Mutating a nanobody against a nickel-type superoxide dismutase maturation protease

Target, the nickel-type superoxide dismutase maturation protease from the Terrabacteria group (possibly one domain of it): MRAEVDGHSMVPALQAGDRVVVVRGLAPRAGDVVAVPDPRRPSRLLVKRVRSVGADAGLELAGDNAQASTDSRAFGAVASSEVVGRVVWRYWPPHRRGPLARSSALVVR

Starting nanobody, numbered sequentially along the chain: EVQLVESGGGVVQPGGSLRLSCVASRIDYRIHSAAWYRQTPGNQRDWLATITLLGRTYYADSVKGRFTVSRDNAKNTVYLQMNSLRPEDTALYYCRDLKYNYWGQGTLVTVSS

In silico complex, binder last:
Amino acid sequence: MRAEVDGHSMVPALQAGDRVVVVRGLAPRAGDVVAVPDPRRPSRLLVKRVRSVGADAGLELAGDNAQASTDSRAFGAVASSEVVGRVVWRYWPPHRRGPLARSSALVVR
Amino acid sequence: EVQLVESGGGVVQPGGSLRLSCVASRIDYRIHSAAWYRQTPGNQRDWLATITLLGRTYYADSVKGRFTVSRDNAKNTVYLQMNSLRPEDTALYYCRDLKYNYWGQGTLVTVSS
């Protein structure tokens, strides 16, 4: 499934306008980037990082950009079964093509 | 394949109330986050309300304070309580499962003066 990133909550890992591949059927793990429906605009997907996975598969999600997501209460826990898929690959823009880091921290290579 | 089935529509006077229900056609399918929409002829479907699997609710400004979305997970049913109905609420009302994008066929609500 292909999607386009809207907003700044995943900067620097994802920027607005990035085009990504979302894979269904993969169990979310801490450090993964996931897509979930925007409950206020359900035709859109929110892209967030899994910070932790609770015992009953509840996910704590957060954006990578702490400044854009400083109110984590606005994005509460999400059931794992509500995840549409994992964001695994950025295919656009050309100079930023590649896999996504699984960690919430910036990975230096 | 899974179908959602809306019910509870009908004819009501202005100021009246209706409660819509949404169920899955298959007993083994659990409805995920769900949203209610409505559609008038010649227009796109308008989003009204969303309830997440964990029970968090969201509303469009046009219905906030008048409509309440709820769910009973033991019955695998999603509801839309519509109060203080107005003629402009006349529409075909749809339920949507947000994980797999399943829709129902709609239930008609008519608010007649």

All structures and binding effects described here were computed, not measured.

The first mutant was L53F, with the starting nanobody as the reference. Binder L53, in CDR2, lay against target E82 and hydrogen-bonded to it through its backbone. L53F was predicted to reduce affinity greatly and was dropped. The mutant could not be placed reliably on the target; possibly a rigid ring did not fit where the backbone had to approach E82.

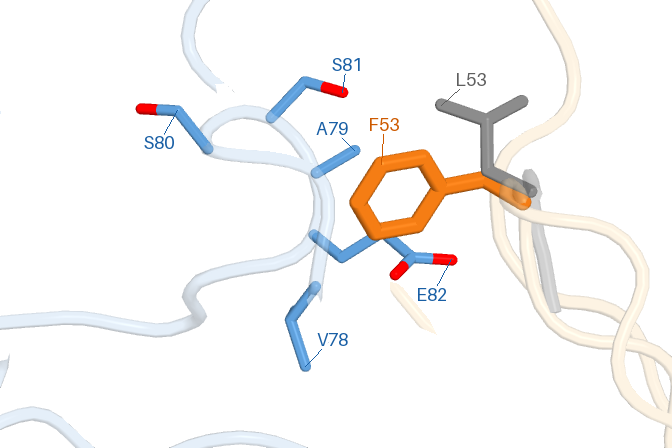
L53F overlaid on the reference pose near target V78 to E82, with the old side chain gray, the new one orange and target residues blue. The close-ups each come from a single predicted structure, whose polar contacts are dashed; some don't hold up in repeat predictions, and the text doesn't count them.

Next came A35W+R56M. Binder A35 in CDR1 grazed target P42, and R56 in CDR2 grazed target A74 and G76. The modelled complex was much looser than the reference, which stayed in place. No credible binding mode emerged. Tryptophan may have crowded the space by P42, although the two mutations were not separated.

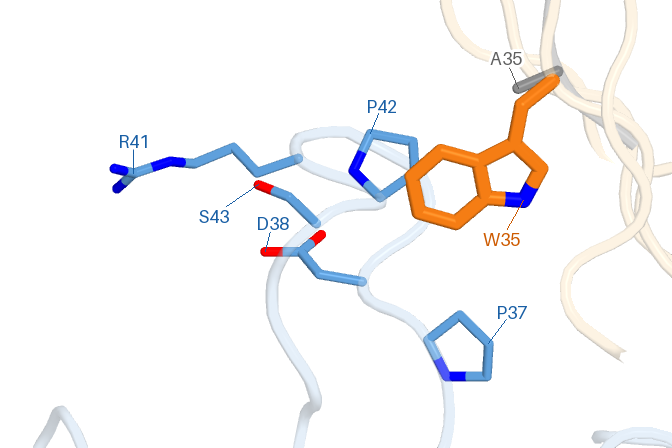
A35W overlaid on the reference pose near target P37, D38 and P42.

T52R changed a CDR2 threonine that only brushed target E82. The model suggested that it enhanced recognition of the target, and it became the reference. R52 rested on target F75 and hydrogen-bonded to the backbone of F75, G76 and A77, while binder R96 gained contact with target P42 and a hydrogen bond to S43. Arginine's length and hydrogen-bond donors probably let it reach backbone carbonyls that threonine could not.

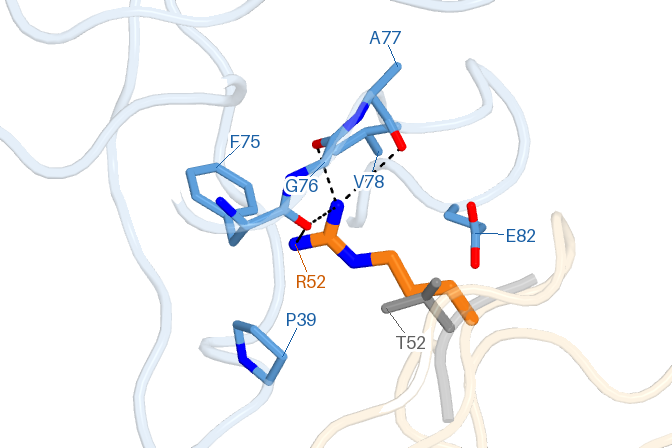
T52R with target F75 to V78 and E82.

In Y59W+L98M, binder Y59 in CDR2 had a backbone hydrogen bond to target R40, and L98 in CDR3 sat against target P37 and P42. With the pair introduced, the predicted complex was weaker, so neither was kept. Both new residues preserved those contacts. Binder Y37 gained contact with target P42 and binder R96 lost its bond to target S43, but these shifts did not clearly explain the result.

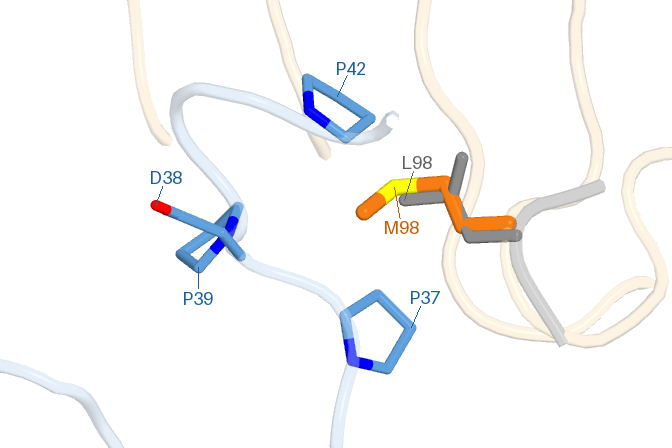
L98M with target P37, P39 and P42.

T50Y replaced a CDR2 threonine that nestled against target P39 and hydrogen-bonded to its backbone. In this binder it was expected to impair binding severely, and T50 stayed. The prediction gave no dependable complex. Tyrosine carries its hydroxyl much farther out, so it likely lost the short bond while pushing into the target loop.

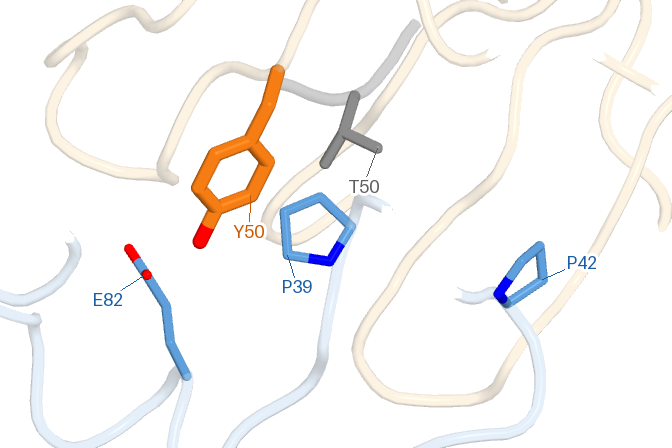
T50Y with target P39, P42 and E82.

The next change was S33R+Y58W. Binder S33 in CDR1 hydrogen-bonded to target E82; Y58 in CDR2 covered target P39 and R40 and bonded to the F75 backbone. The computed hold on the target was far looser, and the pair was discarded. No convincing pose was found. Arginine could complement E82 in charge but may have been too long for serine's place, and the larger ring could also have contributed.

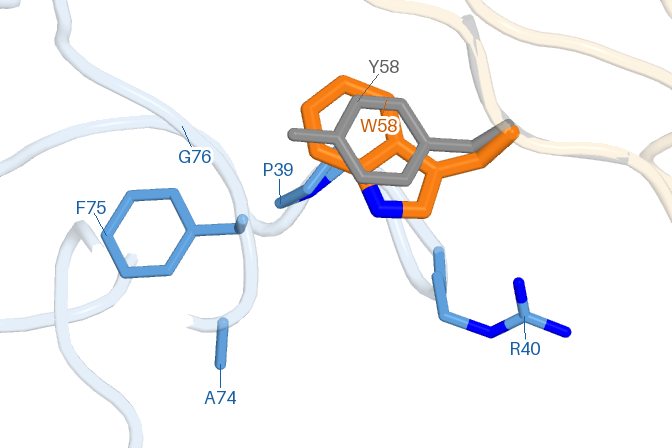
Y58W overlaid on the reference pose near target P39, R40 and F75.

L98W+Y100F altered CDR3, where L98 met target P37 and P42 and Y100 leaned on target R24. This mutant was predicted to lower affinity sharply and was set aside. Its position on the target was unresolved. An oversized side chain against the prolines seemed a likelier cause than removal of the tyrosine hydroxyl, but neither was tested alone.

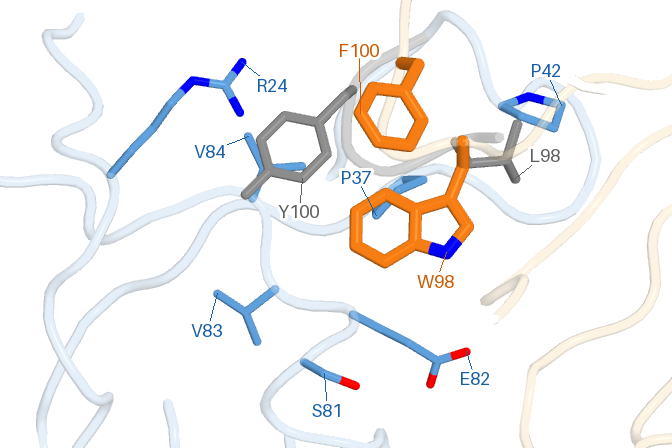
L98W+Y100F with target R24, P37 and P42.

R56E+Y59W followed. In the reference, binder R56 touched target G76 and hydrogen-bonded to the A74 backbone, while the backbone of binder Y59 bonded to target R40. The modelled complex was likely no different from the reference, which was retained. E56 lay against target F75, W59 only skimmed R40, and binder R52 lost its bond to the F75 backbone. Tolerance of a charge reversal suggested that position 56 did not need a positive charge.

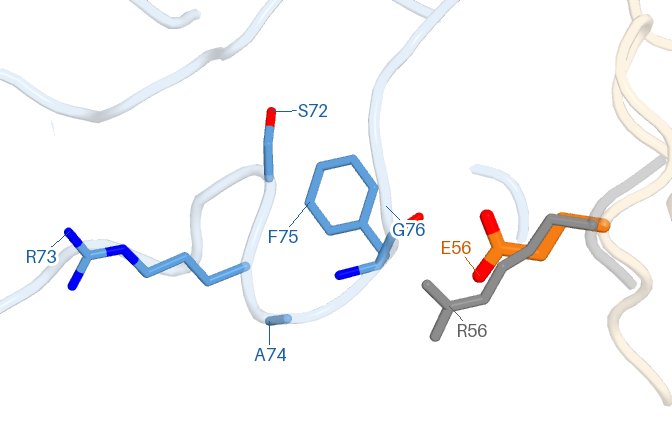
R56E with target R73 to G76.

L54F+Y58W enlarged two CDR2 residues. L54 touched target A79, and Y58 lay over target P39 and R40 with a hydrogen bond to the F75 backbone. The model indicated enhanced recognition, and this mutant became the reference. F54 spread across target G58, A77, V78 and A79, while W58 kept the P39 and R40 contacts without the hydrogen bond. A flat ring plausibly suited that patch of small and nonpolar residues, though the gain belonged to the pair. Tolerance of W58 here also pointed to S33R as the earlier problem.

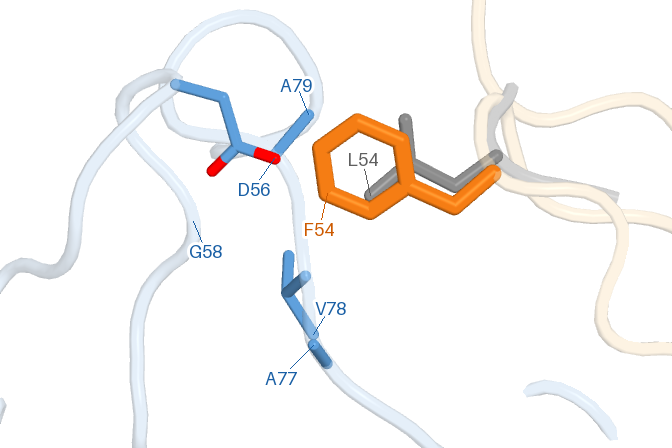
L54F with target G58, A77, V78 and A79.

F54L+Y100E removed two binder rings, F54 from target G58 and A77 to A79, and Y100 from target R24. With these introduced, the computed complex was weaker, and both rings stayed. L54 reached only A79. E100 formed a salt bridge with R24 and binder R56 bonded to the target R73 backbone, but binder K99 lost its backbone bond to R24 and binder L53 lost contact with A79. The new polar contacts apparently did not make up for these losses.

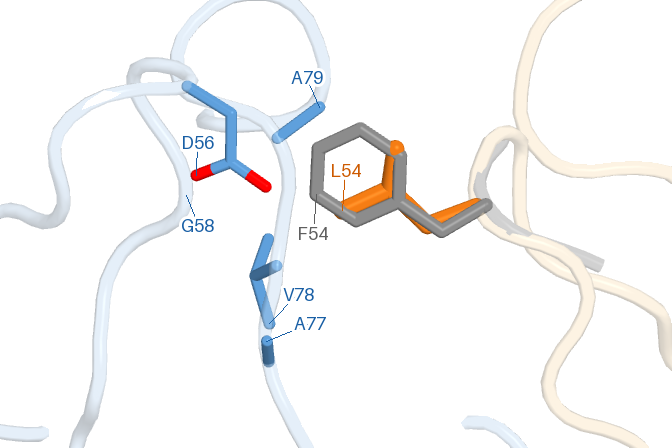
F54L with target G58, A77, V78 and A79.

R96V shortened a CDR3 residue that touched target P42 and hydrogen-bonded to S43. It had essentially no predicted effect on binding and was not adopted. V96 made no lasting contact with the target, implying that the arginine's contacts had contributed little, perhaps because water competed well for those polar groups.

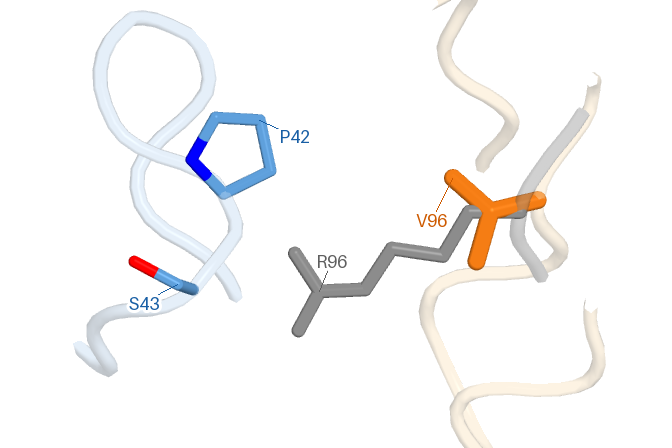
R96V with target P42 and S43.

The next change was L53I+R56Y. Binder L53 contacted target A79 and E82, with a backbone bond to E82, and binder R56 touched target G76 and bonded to the A74 backbone. The predicted hold was tighter, and the pair was carried into the reference. I53 kept leucine's contacts, and Y56 lay along target G76 and A77. Binder R52 picked up a bond to the G76 backbone, while binder K99 no longer rested against target S81. Isoleucine's branching may have steadied CDR2, or the tyrosine may have added useful surface; this mutant could not distinguish them.

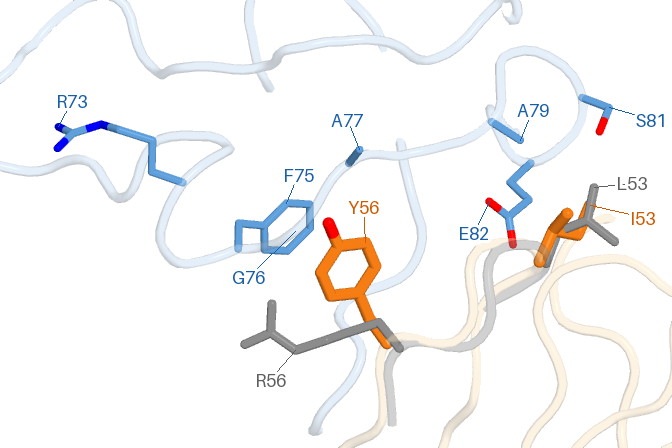
L53I+R56Y with target G76, A77, A79 and E82.

In H32F+Y100L, binder H32 in CDR1 had rested on target S81, and Y100 on target R24. The mutant was predicted to reduce affinity and was not kept. F32 touched both S81 and E82, but L100 had no persistent target contact. Binder K99 again lost its backbone bond to R24, and binder I53 lost contact with target A79. The parallel with Y100E suggested that the ring helped hold CDR3 against R24, though both replacements came with another mutation.

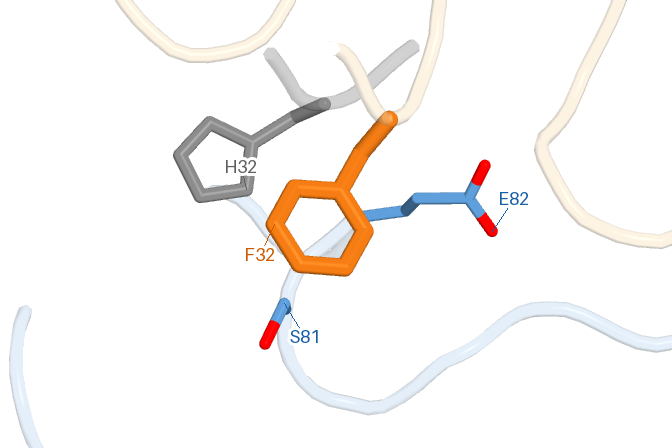
H32F with target S81 and E82.

T50D put a charge on the binder position that contacted target P39 and bonded to its backbone. The modelled complex was far looser than the reference, and threonine stayed. No trustworthy pose resulted. Aspartate is near threonine in size but cannot ordinarily donate a hydrogen bond and is costly to bury. Together with T50Y, this suggested a need for a small, neutral hydroxyl side chain.

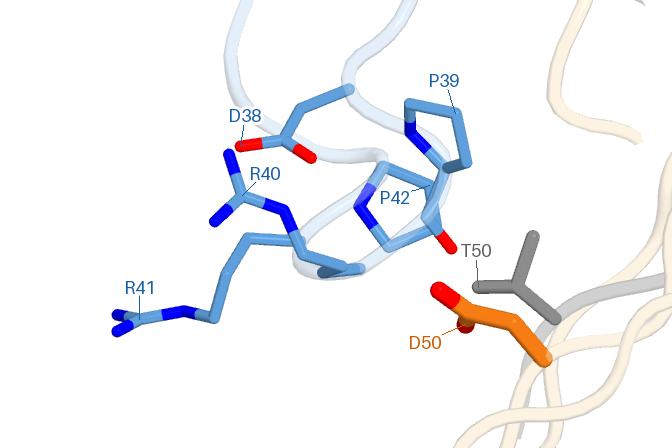
T50D with target D38 to P42.

R52T restored the starting residue. Binder R52 had bonded to the target backbone at F75, G76 and A77 and lain against F75, V78 and E82. The model suggested that the reversion strongly hindered recognition, so R52 was retained. The mutant had no well-defined placement. As the only mutation present, it supported the inference that arginine anchored CDR2 to this stretch of backbone.

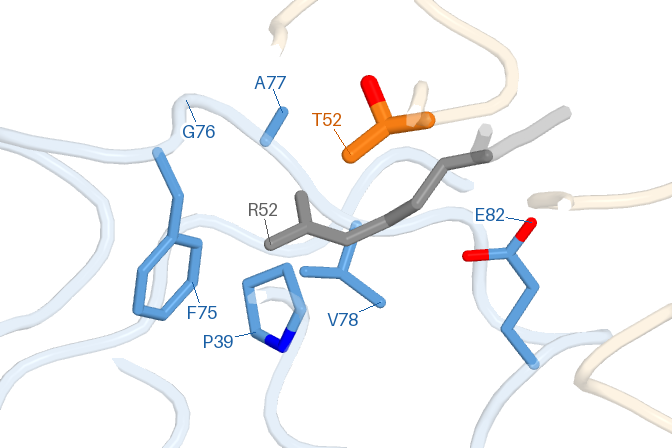
R52T with target F75 to V78 and E82.

L98K+Y100V returned to CDR3, replacing the leucine against target P37 and P42 and the tyrosine against target R24. With both introduced, the predicted complex was much weaker, and the reference stood. No reliable binding arrangement was obtained. A charged lysine probably suited the nonpolar prolines poorly, and valine offered no ring for R24; either could have been responsible.

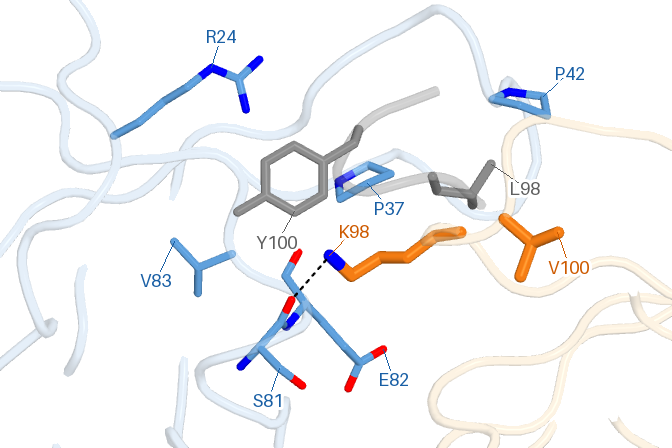
L98K+Y100V with target R24, P37 and P42.

Y56S removed the binder ring lying along target G76 and A77. It had no appreciable effect on computed binding, and Y56 was left in place. S56 only brushed G76, and binder R52 lost its bond to the target A77 backbone. Position 56 thus appeared permissive, which hinted that L53I mattered in the earlier paired gain, without establishing it.

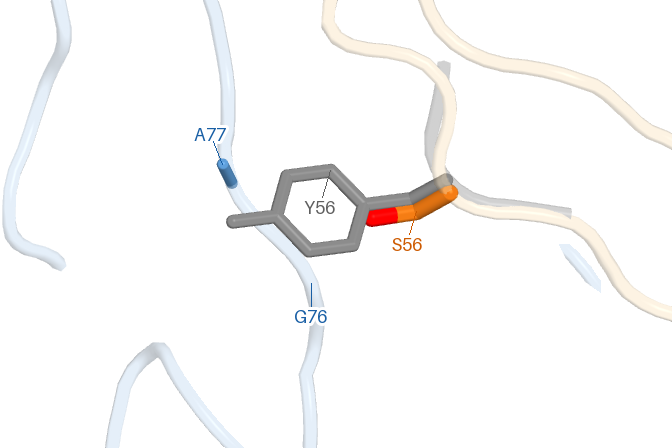
Y56S with target G76 and A77.

Y59T changed a binder residue that by then only grazed target R40. The predicted hold was neither tighter nor looser, and the reference was unchanged. T59 made the same marginal contact, consistent with a side chain that played little part in the interface.

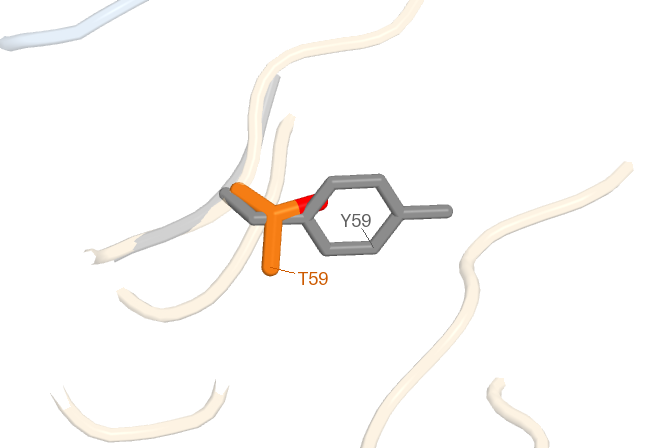
Y59T, with no target residue close enough to be drawn.

The best design carried T52R, L53I, L54F, R56Y and Y58W, all in CDR2. It was predicted to bind far better than the starting nanobody, with moderate confidence in the modelled interface.

Final nanobody: EVQLVESGGGVVQPGGSLRLSCVASRIDYRIHSAAWYRQTPGNQRDWLATIRIFGYTWYADSVKGRFTVSRDNAKNTVYLQMNSLRPEDTALYYCRDLKYNYWGQGTLVTVSS

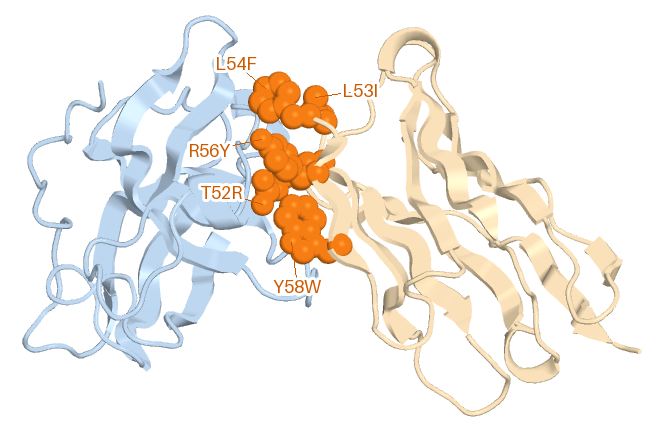
The whole final complex, with the target pale blue, the binder pale orange and side chains that differ from the start as orange spheres.

The predictions favored a binder that gripped the target from F75 to E82 through CDR2. Arginine at binder position 52, bonding to the F75 to A77 backbone, had the clearest support. Around it they favored isoleucine or leucine at 53 beside target A79 and E82, and phenylalanine at 54 over target G58 and A77 to A79, the latter together with tryptophan at 58 over target P39 and R40. The target's proline-containing loop was best met by threonine at binder 50 and leucine at 98, with framework W47 present but untested. On weaker evidence from paired mutations, the predictions also favored a small serine at binder 33 for target E82 and tyrosine at 100 against target R24, beside the K99 backbone bond.

Binder positions 56, 59 and 96 tolerated the quite different side chains tried there. The predictions argued against phenylalanine at 53, bulk or negative charge at 50 and threonine at 52, and less directly against large residues at 33 and 35, bulk or charge at 98, and loss of the ring at 100.